# Reading the interface between a minibinder and uridylate kinase

The starting design is a 68-residue minibinder that lays two helices against uridylate kinase from Leotiomycetes.

Target sequence: MSQPAPATNWTVIFVLGGPGAGKGTQCARLTKHYPVCHFSIGDMMRAETLKPASPYAELIHANILEGRVGPPAMAVGMLKTAMEEKYREEGETAFIIDGFPRRIEQAPLFATTICEPAAVLFLDCAEDVQAKRLAGRRATSGRVDDAARTIPKRFNVFREMTMPVVEYYTAQNKVVQVDASKDRSAVYREVQTGLGSILKTLGMKIEDSDSDSENT

Starting design: MGKIFTAKEIKEGKEAYKQYLALEAELLEIQRRLKDEAGLLSEEERKRLRARKGEVQELMVEILELFL

Folding the sequences together gives this model.
Amino acid sequence: MSQPAPATNWTVIFVLGGPGAGKGTQCARLTKHYPVCHFSIGDMMRAETLKPASPYAELIHANILEGRVGPPAMAVGMLKTAMEEKYREEGETAFIIDGFPRRIEQAPLFATTICEPAAVLFLDCAEDVQAKRLAGRRATSGRVDDAARTIPKRFNVFREMTMPVVEYYTAQNKVVQVDASKDRSAVYREVQTGLGSILKTLGMKIEDSDSDSENT
Amino acid sequence: MGKIFTAKEIKEGKEAYKQYLALEAELLEIQRRLKDEAGLLSEEERKRLRARKGEVQELMVEILELFL
């Protein structure tokens, strides 16, 4: 049996926040400026629901239809596979994992299966701001989507399932909490400050504008 | 211990799943139009479709994350 990758050298940042808190926006900005891989567990699951005959797709659909939360190990297994692939194929060792962990059982499972996170970025956003941002995502039509109205009815599920995760990592002094109710650029500046030592160690990406010559 | 959902929470989850399926259908149609109608769409129409695609995908993600 091959040994696992030496995951103790991997830099993992979890990014948590309720629906509409801006996790995707902040992660996209971080990947633009720093050499980190971004995984969105929600996007990974969305992609699985479109695959014919995927055993993940059937499980995801059944859990939603029956109103159940899925098994904790599914997300950890998906992340492990994706991270190992990036490491093996591209040598990547720094990861931002967005939307995970969503419940406490996943936190120690990730640690024993993959590695300890270096930090947890918690985008703390007032629920009325979350709801407003979800509603505003219909800008081109001016029409509020039924999904944007439905999601806030489930904000309590996020709090009940995810706040114990935040508390767990707070006890380990790993949480960087940012007031995400501010505008997205102000939030990003606070994210950079809060993760400052980790981001400094990773270093900013070299600007691509200097590569317009064909010499690179 | 896993969470035991109330009958109300289960009903809300099933409603969210109906919304997920509607978003999925919209996403597939947007993708079809961007691919199959590329030469027929104005630049403005393509811009609106790409913006809506991003919004649909984000809503789908937010729904799925409630059930992780």
């Amino acid at each position: 049996m091959s040994q696992p990758a030496p995951a103790t050298n991997w830099t993992v940042i979890f990014v948590l926040g309720g629906p509409g808190a801006g996790k995707g926006t902040q992660c996209a900005r971080l990947t633009k400026h720093y050499p980190v891989c971004h995984f969105s567990i929600g996007d990974m699951m969305r992609a699985e629901t479109l695959k014919p005959a995927s055993p993940y797709a059937e499980l995801i659909h059944a859990n939603i239809l029956e109103g159940r939360v899925g098994p904790p190990a599914m997300a950890v297994g998906m992340l492990k596979t994706a991270m190992e692939e990036k490491y093996r194929e591209e040598g990547e060792t720094a990861f931002i994992i967005d939307g995970f962990p969503r419940r406490i059982e996943q936190a120690p499972l990730f640690a024993t299966t993959i590695c300890e996170p270096a930090a947890v970025l918690f985008l703390d956003c007032a629920e009325d701001v979350q709801a407003k941002r979800l509603a505003g995502r219909r800008a081109t039509s001016g029409r509020v989507d039924d999904a944007a109205r439905t999601i806030p009815k489930r904000f309590n599920v996020f709090r009940e399932m995810t706040m114990p995760v935040v508390e767990y990592y707070t006890a380990q002094n790993k949480v960087v909490q940012v007031d995400a109710s501010k505008d997205r650029s102000a939030v990003y500046r606070e994210v950079q400050t809060g993760l400052g030592s980790i981001l400094k160690t990773l270093g900013m990406k070299i600007e691509d504008s200097d590569s317009d010559s064909e010499n690179t | 211990m896993g969470k035991i959902f109330t009958a109300k929470e289960i009903k809300e989850g099933k409603e969210a799943y109906k919304q997920y399926l509607a978003l999925e259908a919209e996403l597939l149609e947007i993708q079809r139009r961007l691919k199959d109608e590329a030469g027929l769409l104005s630049e403005e129409e393509r811009k609106r479709l790409r913006a809506r695609k991003g919004e649909v995908q984000e809503l789908m993600v937010e729904i799925l994350e409630l059930f992780l």

The binder's helix 1 rests mainly on target Thr49, Leu50, His61, Ile64 and Leu65. Helix 2 runs past target Gly42, Met45 and Arg46 and forms salt bridges with basic residues such as target Arg102. Every structure and binding outcome here is computed, not measured.

Each trial mutates the baseline, the best design so far, and only an improvement is carried forward.

## The N-terminal loop and the face of helix 2

Q: Trial 1 changes binder phenylalanine 5 to glutamine and leucine 59 to tryptophan. Phe5 lies against target Gly67 and Arg68, and Leu59 against target Arg138 and Ala148. True or false: predicted binding falls below the baseline's?

A: False; it is about equal, and the baseline stays. The binder shifts, with Gln5 hydrogen-bonding to the target backbone at Gly67 and Val69 and Trp59 reaching target Leu134 and Ile151. The new contacts may simply offset those lost.

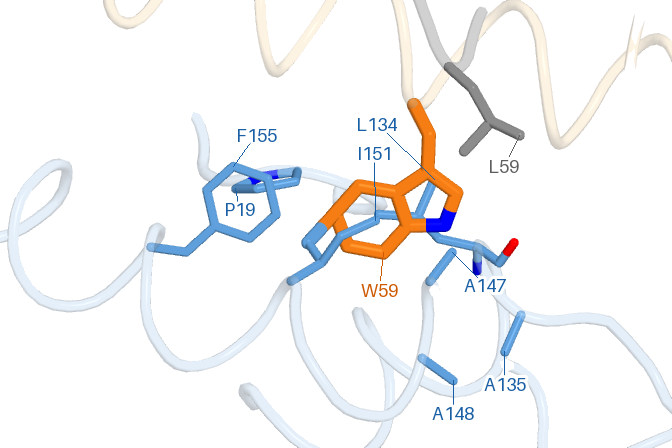
Leucine 59 (gray) to tryptophan (orange), with target residues including Leu134, Ala148 and Ile151 in blue. The close-ups each come from a single predicted structure, whose polar contacts are dashed; the text counts only contacts that most of the models share.

Q: Trial 2 changes binder methionine 1, which has no lasting target contact, to valine. Is this predicted to be harmful or helpful?

A: Neither, apparently, and it is not kept. Val1 also stays clear of the target, which probably explains the indifference.

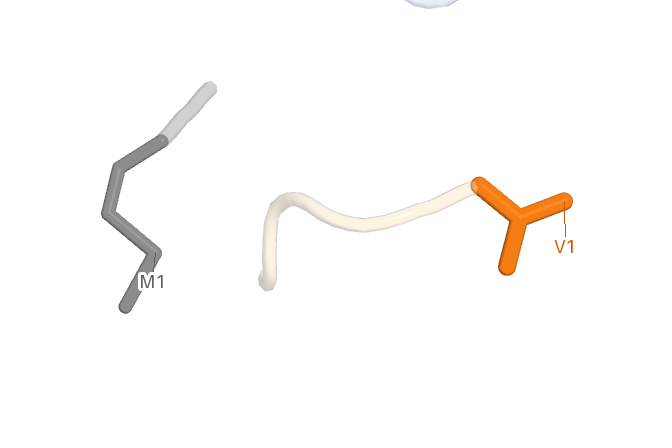
Methionine 1 to valine, with the old binder laid onto the new pose and no target residue near enough to draw.

Q: Trial 3 changes binder glutamate 62, which touches target Pro19, to tyrosine. Is modelled binding stronger or weaker?

A: Much weaker, so Glu62 stays. The variant cannot be placed reliably on the target. A bulky, neutral ring may be a poor substitute for an acid near target Lys23 and Arg154.

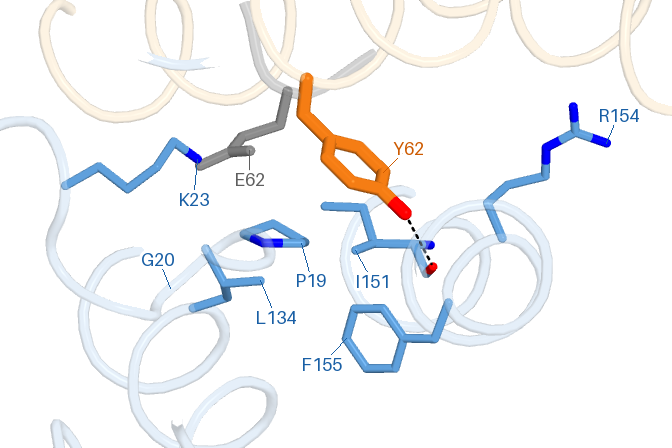
Glutamate 62 to tyrosine, with target Pro19, Lys23 and Arg154.

Q: Trial 4 changes binder valine 61, which sits on target Gly42 and Asp43, to leucine. Would this variant be expected to bind better or worse than the baseline?

A: Far worse, and it is dropped. No dependable bound arrangement emerges. Glycine lets a partner approach the backbone closely, so there is plausibly no room for even one extra carbon.

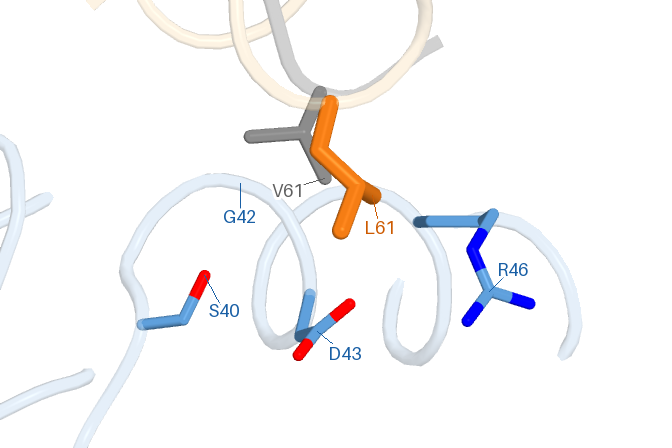
Valine 61 to leucine, with target Gly42, Asp43 and Arg46.

## Around target Arg46 and Thr49

Q: Trial 5 changes binder tyrosine 20 to arginine and alanine 51 to valine. Tyr20 leans on target Thr49 and hydrogen-bonds to it, while Ala51 has no regular contact. What is the pair likely to do to binding?

A: Diminish it greatly, by prediction, so neither is kept. The binder's placement becomes uncertain. Arg20 is the likelier cause, since it would bring positive charge near target Arg46, but the mutations are not tested separately.

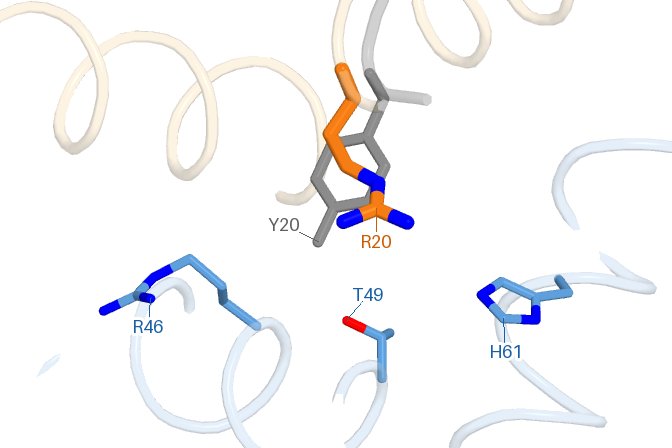
Tyrosine 20 to arginine, with target Arg46, Thr49 and His61.

Q: Trial 6 changes binder leucine 59 to valine and leucine 64 to phenylalanine. Leu59 meets target Arg138 and Ala148, and Leu64 meets target Met45 and Arg46. True or false: the binder is no longer predicted to bind as well?

A: True, by a wide margin, and the baseline stands. There is no trustworthy complex to inspect. Since position 59 accepted tryptophan, crowding by Phe64 seems the better explanation, though it is unproven.

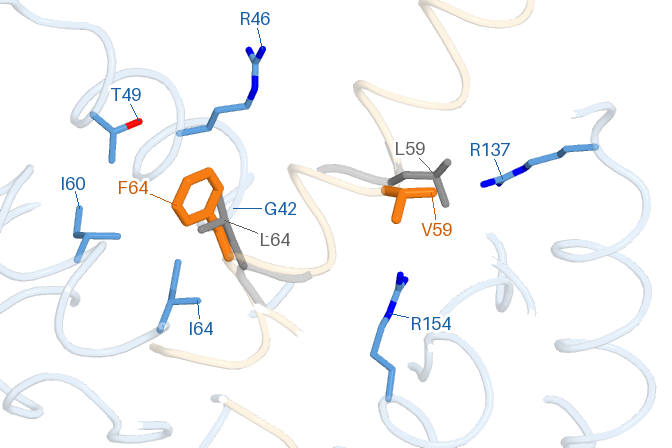
Leucine 64 to phenylalanine and leucine 59 to valine, with target Arg46, Ile64 and Arg137.

Q: Trial 7 changes binder glutamine 57, which rests against target Arg46, to glutamate. Is that harmful or helpful to computed binding?

A: Helpful, apparently, and Glu57 joins the baseline. It keeps the packing and adds a salt bridge to target Arg46. The two side chains have nearly the same shape, so the added charge probably supplies the gain.

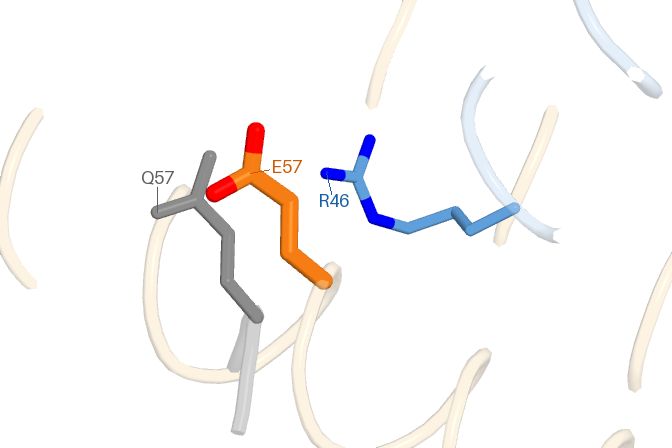
Glutamine 57 to glutamate, with target Arg46.

## The binder's ends and the target's Gly67 loop

Q: Trial 8 changes binder phenylalanine 67 to isoleucine. Phe67 contacts target Ile64 and Gly67, and its backbone hydrogen-bonds to that of target Gly70. Is predicted binding stronger or weaker?

A: Neither; it is about equal, and Phe67 remains. Ile67 lacks the hydrogen bond but covers target Asn63, Ile64 and Gly67, suggesting that this patch does not require a ring.

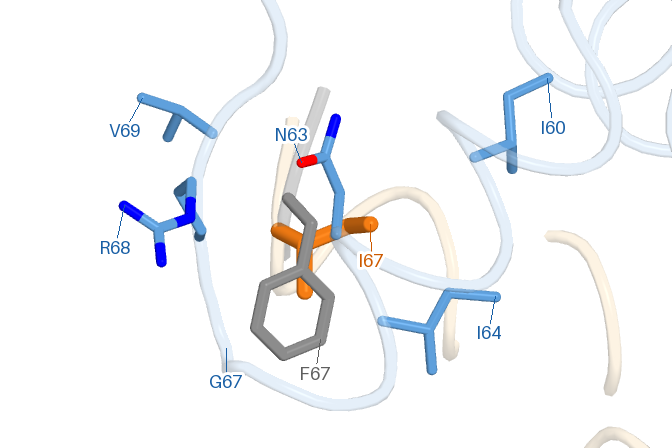
Phenylalanine 67 to isoleucine, with target Asn63, Ile64 and Gly67.

Q: Trial 9 changes binder glutamate 62 to isoleucine and phenylalanine 67 to methionine. In this baseline Glu62 forms a salt bridge with target Arg154, while Phe67 lies on target Ile64 and Gly67. Should we expect better or worse binding?

A: Far worse in the model, so both are discarded. Met67 keeps similar packing, whereas Ile62 touches target Thr150 and Arg154 without any salt bridge. Together with the tyrosine result, this points to the lost acid, although Met67 could contribute.

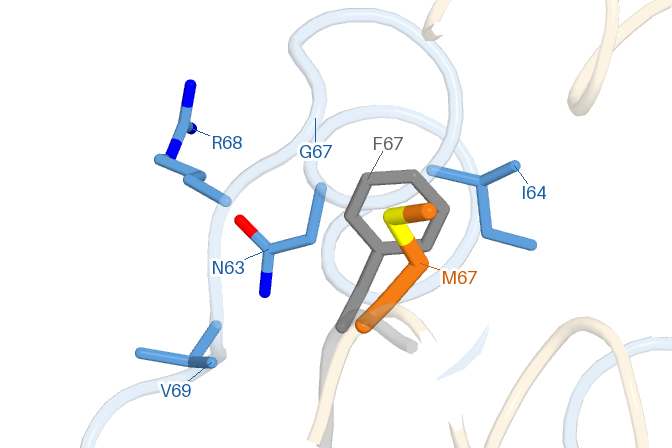
Phenylalanine 67 to methionine, with target Ile64, Gly67 and Val69.

Q: Trial 10 changes binder glutamate 9 to aspartate and isoleucine 10 to lysine. Glu9 only grazes target Glu66 and Gly67, as Ile10 does target Leu65. What is the likely effect on binding?

A: A predicted enhancement, and both are carried forward. Lys10 forms a salt bridge with target Glu66, Asp9 stays marginal, and binder Glu12 pairs with target Lys153. Better charge matching at the rim may be responsible, but neither mutation can be credited alone.

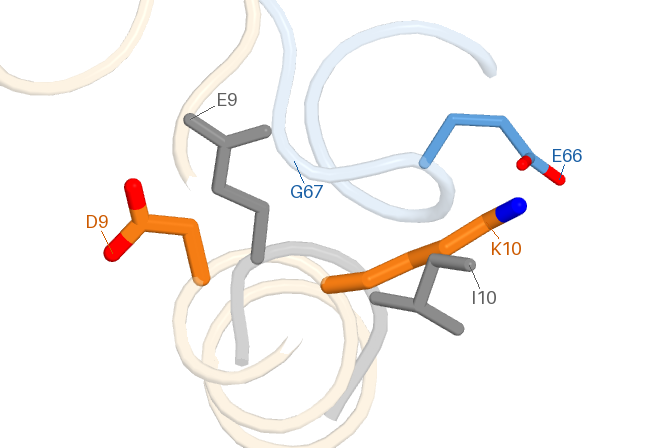
Isoleucine 10 to lysine and glutamate 9 to aspartate, with target Glu66 and Gly67.

Q: Trial 11 changes binder phenylalanine 67 to tyrosine and leucine 68 to methionine. Phe67 touches target Ile64, Gly67 and Arg68, and Leu68 nestles among target Ile41, Met45 and Arg102. True or false: modelled binding drops below the baseline's?

A: False; it improves, and both enter the baseline. Tyr67 preserves the old contacts, while Met68 additionally reaches target Gly42. The longer, flexible chain may fill that hollow better, though the gain belongs to the pair.

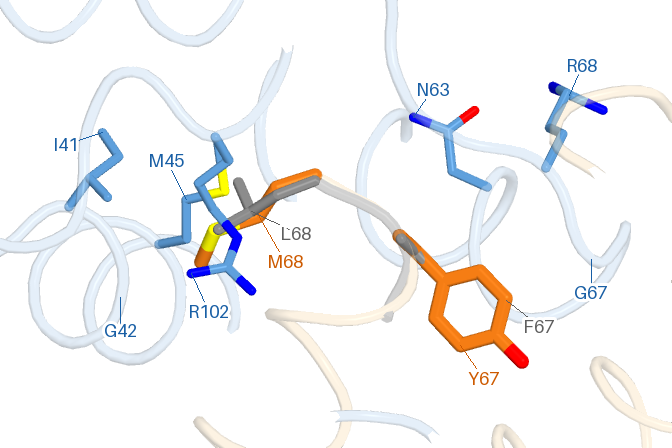
Leucine 68 to methionine and phenylalanine 67 to tyrosine, with target Ile41, Gly42, Met45 and Gly67.

Q: Trial 12 changes binder methionine 68, which contacts target Ile41, Gly42, Met45 and Arg102, to phenylalanine. Is the predicted effect harmful or helpful?

A: Neither, apparently, so Met68 stays. Phe68 meets the same residues and retains the backbone hydrogen bond to target Arg103. The hollow seems to accept large hydrophobic groups of different shapes.

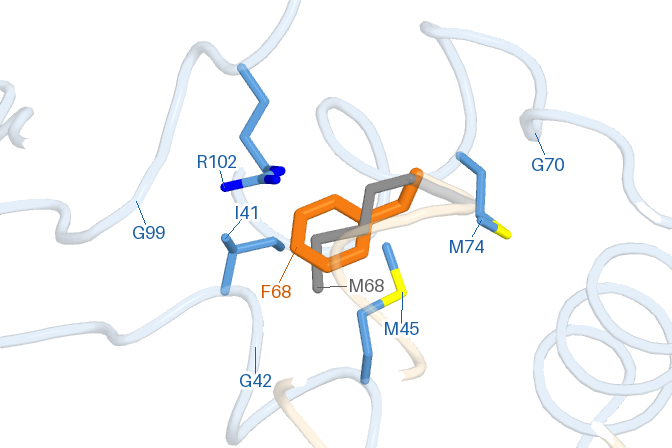
Methionine 68 to phenylalanine, with target Ile41, Gly42, Met45 and Arg102.

## The target arginines along helix 2

Q: Trial 13 changes binder glutamate 55 to methionine and leucine 59 to proline. Glu55 now just brushes target Arg137, Ser141 and Arg143, and Leu59 skims target Arg138. Is computed binding stronger or weaker?

A: About equal, and the baseline is unchanged. Neither new residue holds a target contact, so these positions appear to contribute little. Proline usually strains a helix, yet no net penalty shows here.

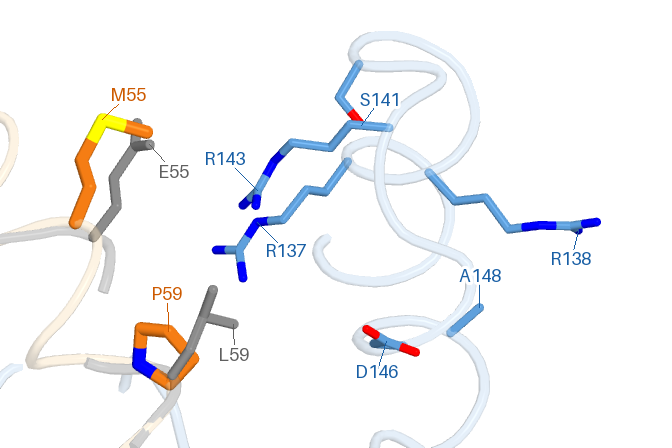
Leucine 59 to proline and glutamate 55 to methionine, with target Arg137, Arg138 and Arg143.

Q: Trial 14 changes binder methionine 60, which lies along target Arg46, to aspartate. Would the variant be predicted to bind better or worse?

A: Far worse, so Met60 is retained. Asp60 does form a salt bridge with target Arg46, but the binder moves: its Tyr20 loses packing against target Thr49 and Ile64, and its Glu24 leaves target Leu50. A short, charged side chain probably cannot replace methionine's nonpolar support.

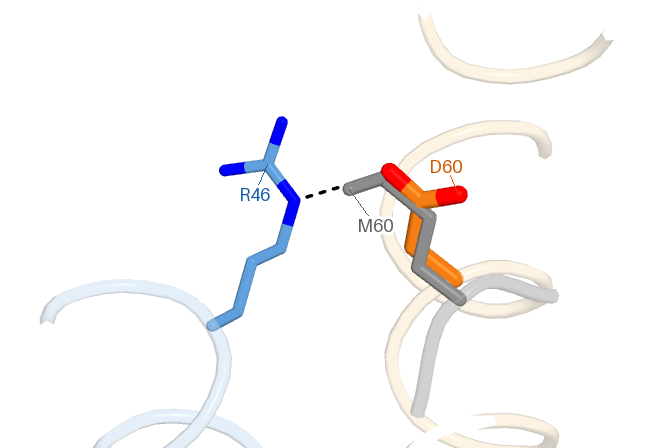
Methionine 60 to aspartate, with target Arg46.

Q: Trial 15 changes binder phenylalanine 5 to tyrosine and glutamate 65 to aspartate. Phe5 covers target Gly67 and Arg68, and Glu65 makes salt bridges with target Arg102 and Arg154. What is this likely to do to predicted binding?

A: Next to nothing, and neither is adopted. Tyr5 keeps the same partners and Asp65 keeps the salt bridges, suggesting that charge matters more than length at position 65.

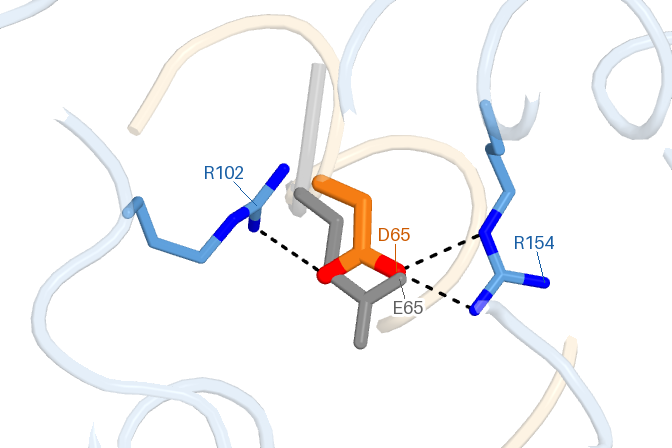
Glutamate 65 to aspartate, with target Arg102 and Arg154.

## Helix 1 and the loop before it

Q: Trial 16 changes binder tyrosine 17 to isoleucine and tyrosine 20 to histidine. Tyr17 rests on target His61, Ile64 and Leu65, while Tyr20 hydrogen-bonds to target Thr49 and also meets His61 and Ile64. True or false: the expected binding is poorer?

A: False; it is about as good, and the tyrosines stay. Ile17 covers the same patch, but His20 makes only faint contact. New packing by binder Leu21 on target His61, and by binder Leu27 and Leu28 on target Leu50, may compensate.

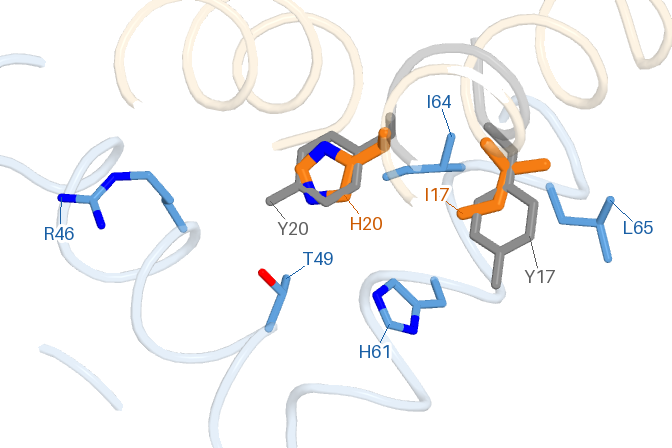
Tyrosine 17 to isoleucine and tyrosine 20 to histidine, with target Thr49, His61, Ile64 and Leu65.

Q: Trial 17 changes binder phenylalanine 5, still against target Gly67 and Arg68, to proline. Is that harmful or helpful to modelled binding?

A: Helpful, apparently, and Pro5 is kept. It touches only target Arg68, while binder Leu28 gains contact with target Leu50 and binder Leu64 with target Ile64. Proline may stiffen the loop and help the helices settle; its own contacts do not explain the gain.

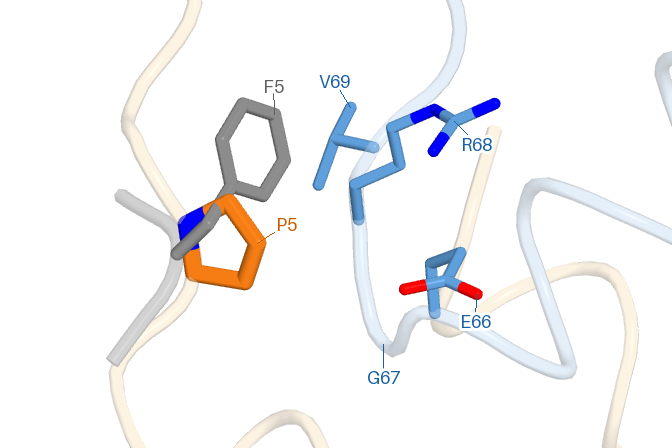
Phenylalanine 5 to proline, with target Gly67, Arg68 and Val69.

## The whole interface

The best design overall comes from trial 17 and is predicted to bind far better than the start. It carries Pro5, Asp9, Lys10, Glu57, Tyr67 and Met68.

Final design: MGKIPTAKDKKEGKEAYKQYLALEAELLEIQRRLKDEAGLLSEEERKRLRARKGEVEELMVEILELYM

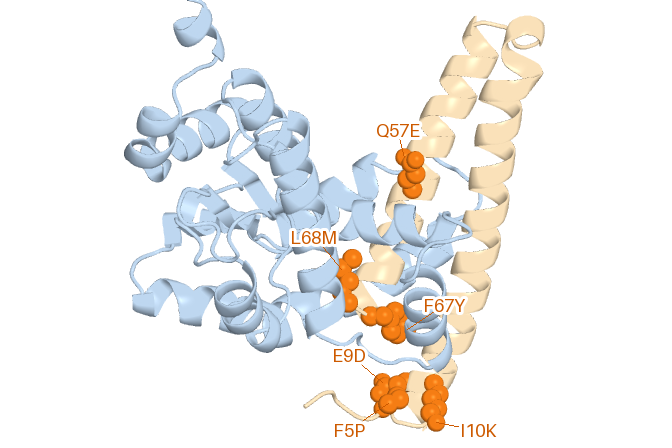
The final complex, with the target pale blue, the binder pale orange and side chains that differ from the start as orange spheres.

The predictions favor a binder whose helix 2 combines acids with closely fitted hydrophobic side chains. Binder Glu57 pairs with target Arg46, Glu62 with target Arg138 and Arg154, and either acid at position 65 with target Arg154. Binder Met60, Val61 and Leu64 cover the target surface around Gly42, Met45 and Arg46. At the binder's tip, the favored pair is Tyr67 with methionine or phenylalanine at 68.

On helix 1, the predictions favor a sizable nonpolar surface at position 17 and accept a neutral ring at 20. They also favor proline at 5 and Asp9 together with Lys10, although the Lys10 salt bridge is not a steady feature of the final complex. Binder positions 1, 55 and 59 appear permissive.

The predictions disfavor enlarging binder Val61, removing the acid at 62 and trading Met60 for aspartate, even though that trade makes a salt bridge. Arginine at 20 and phenylalanine at 64 also look worth avoiding, with less certainty because each appears only alongside another mutation.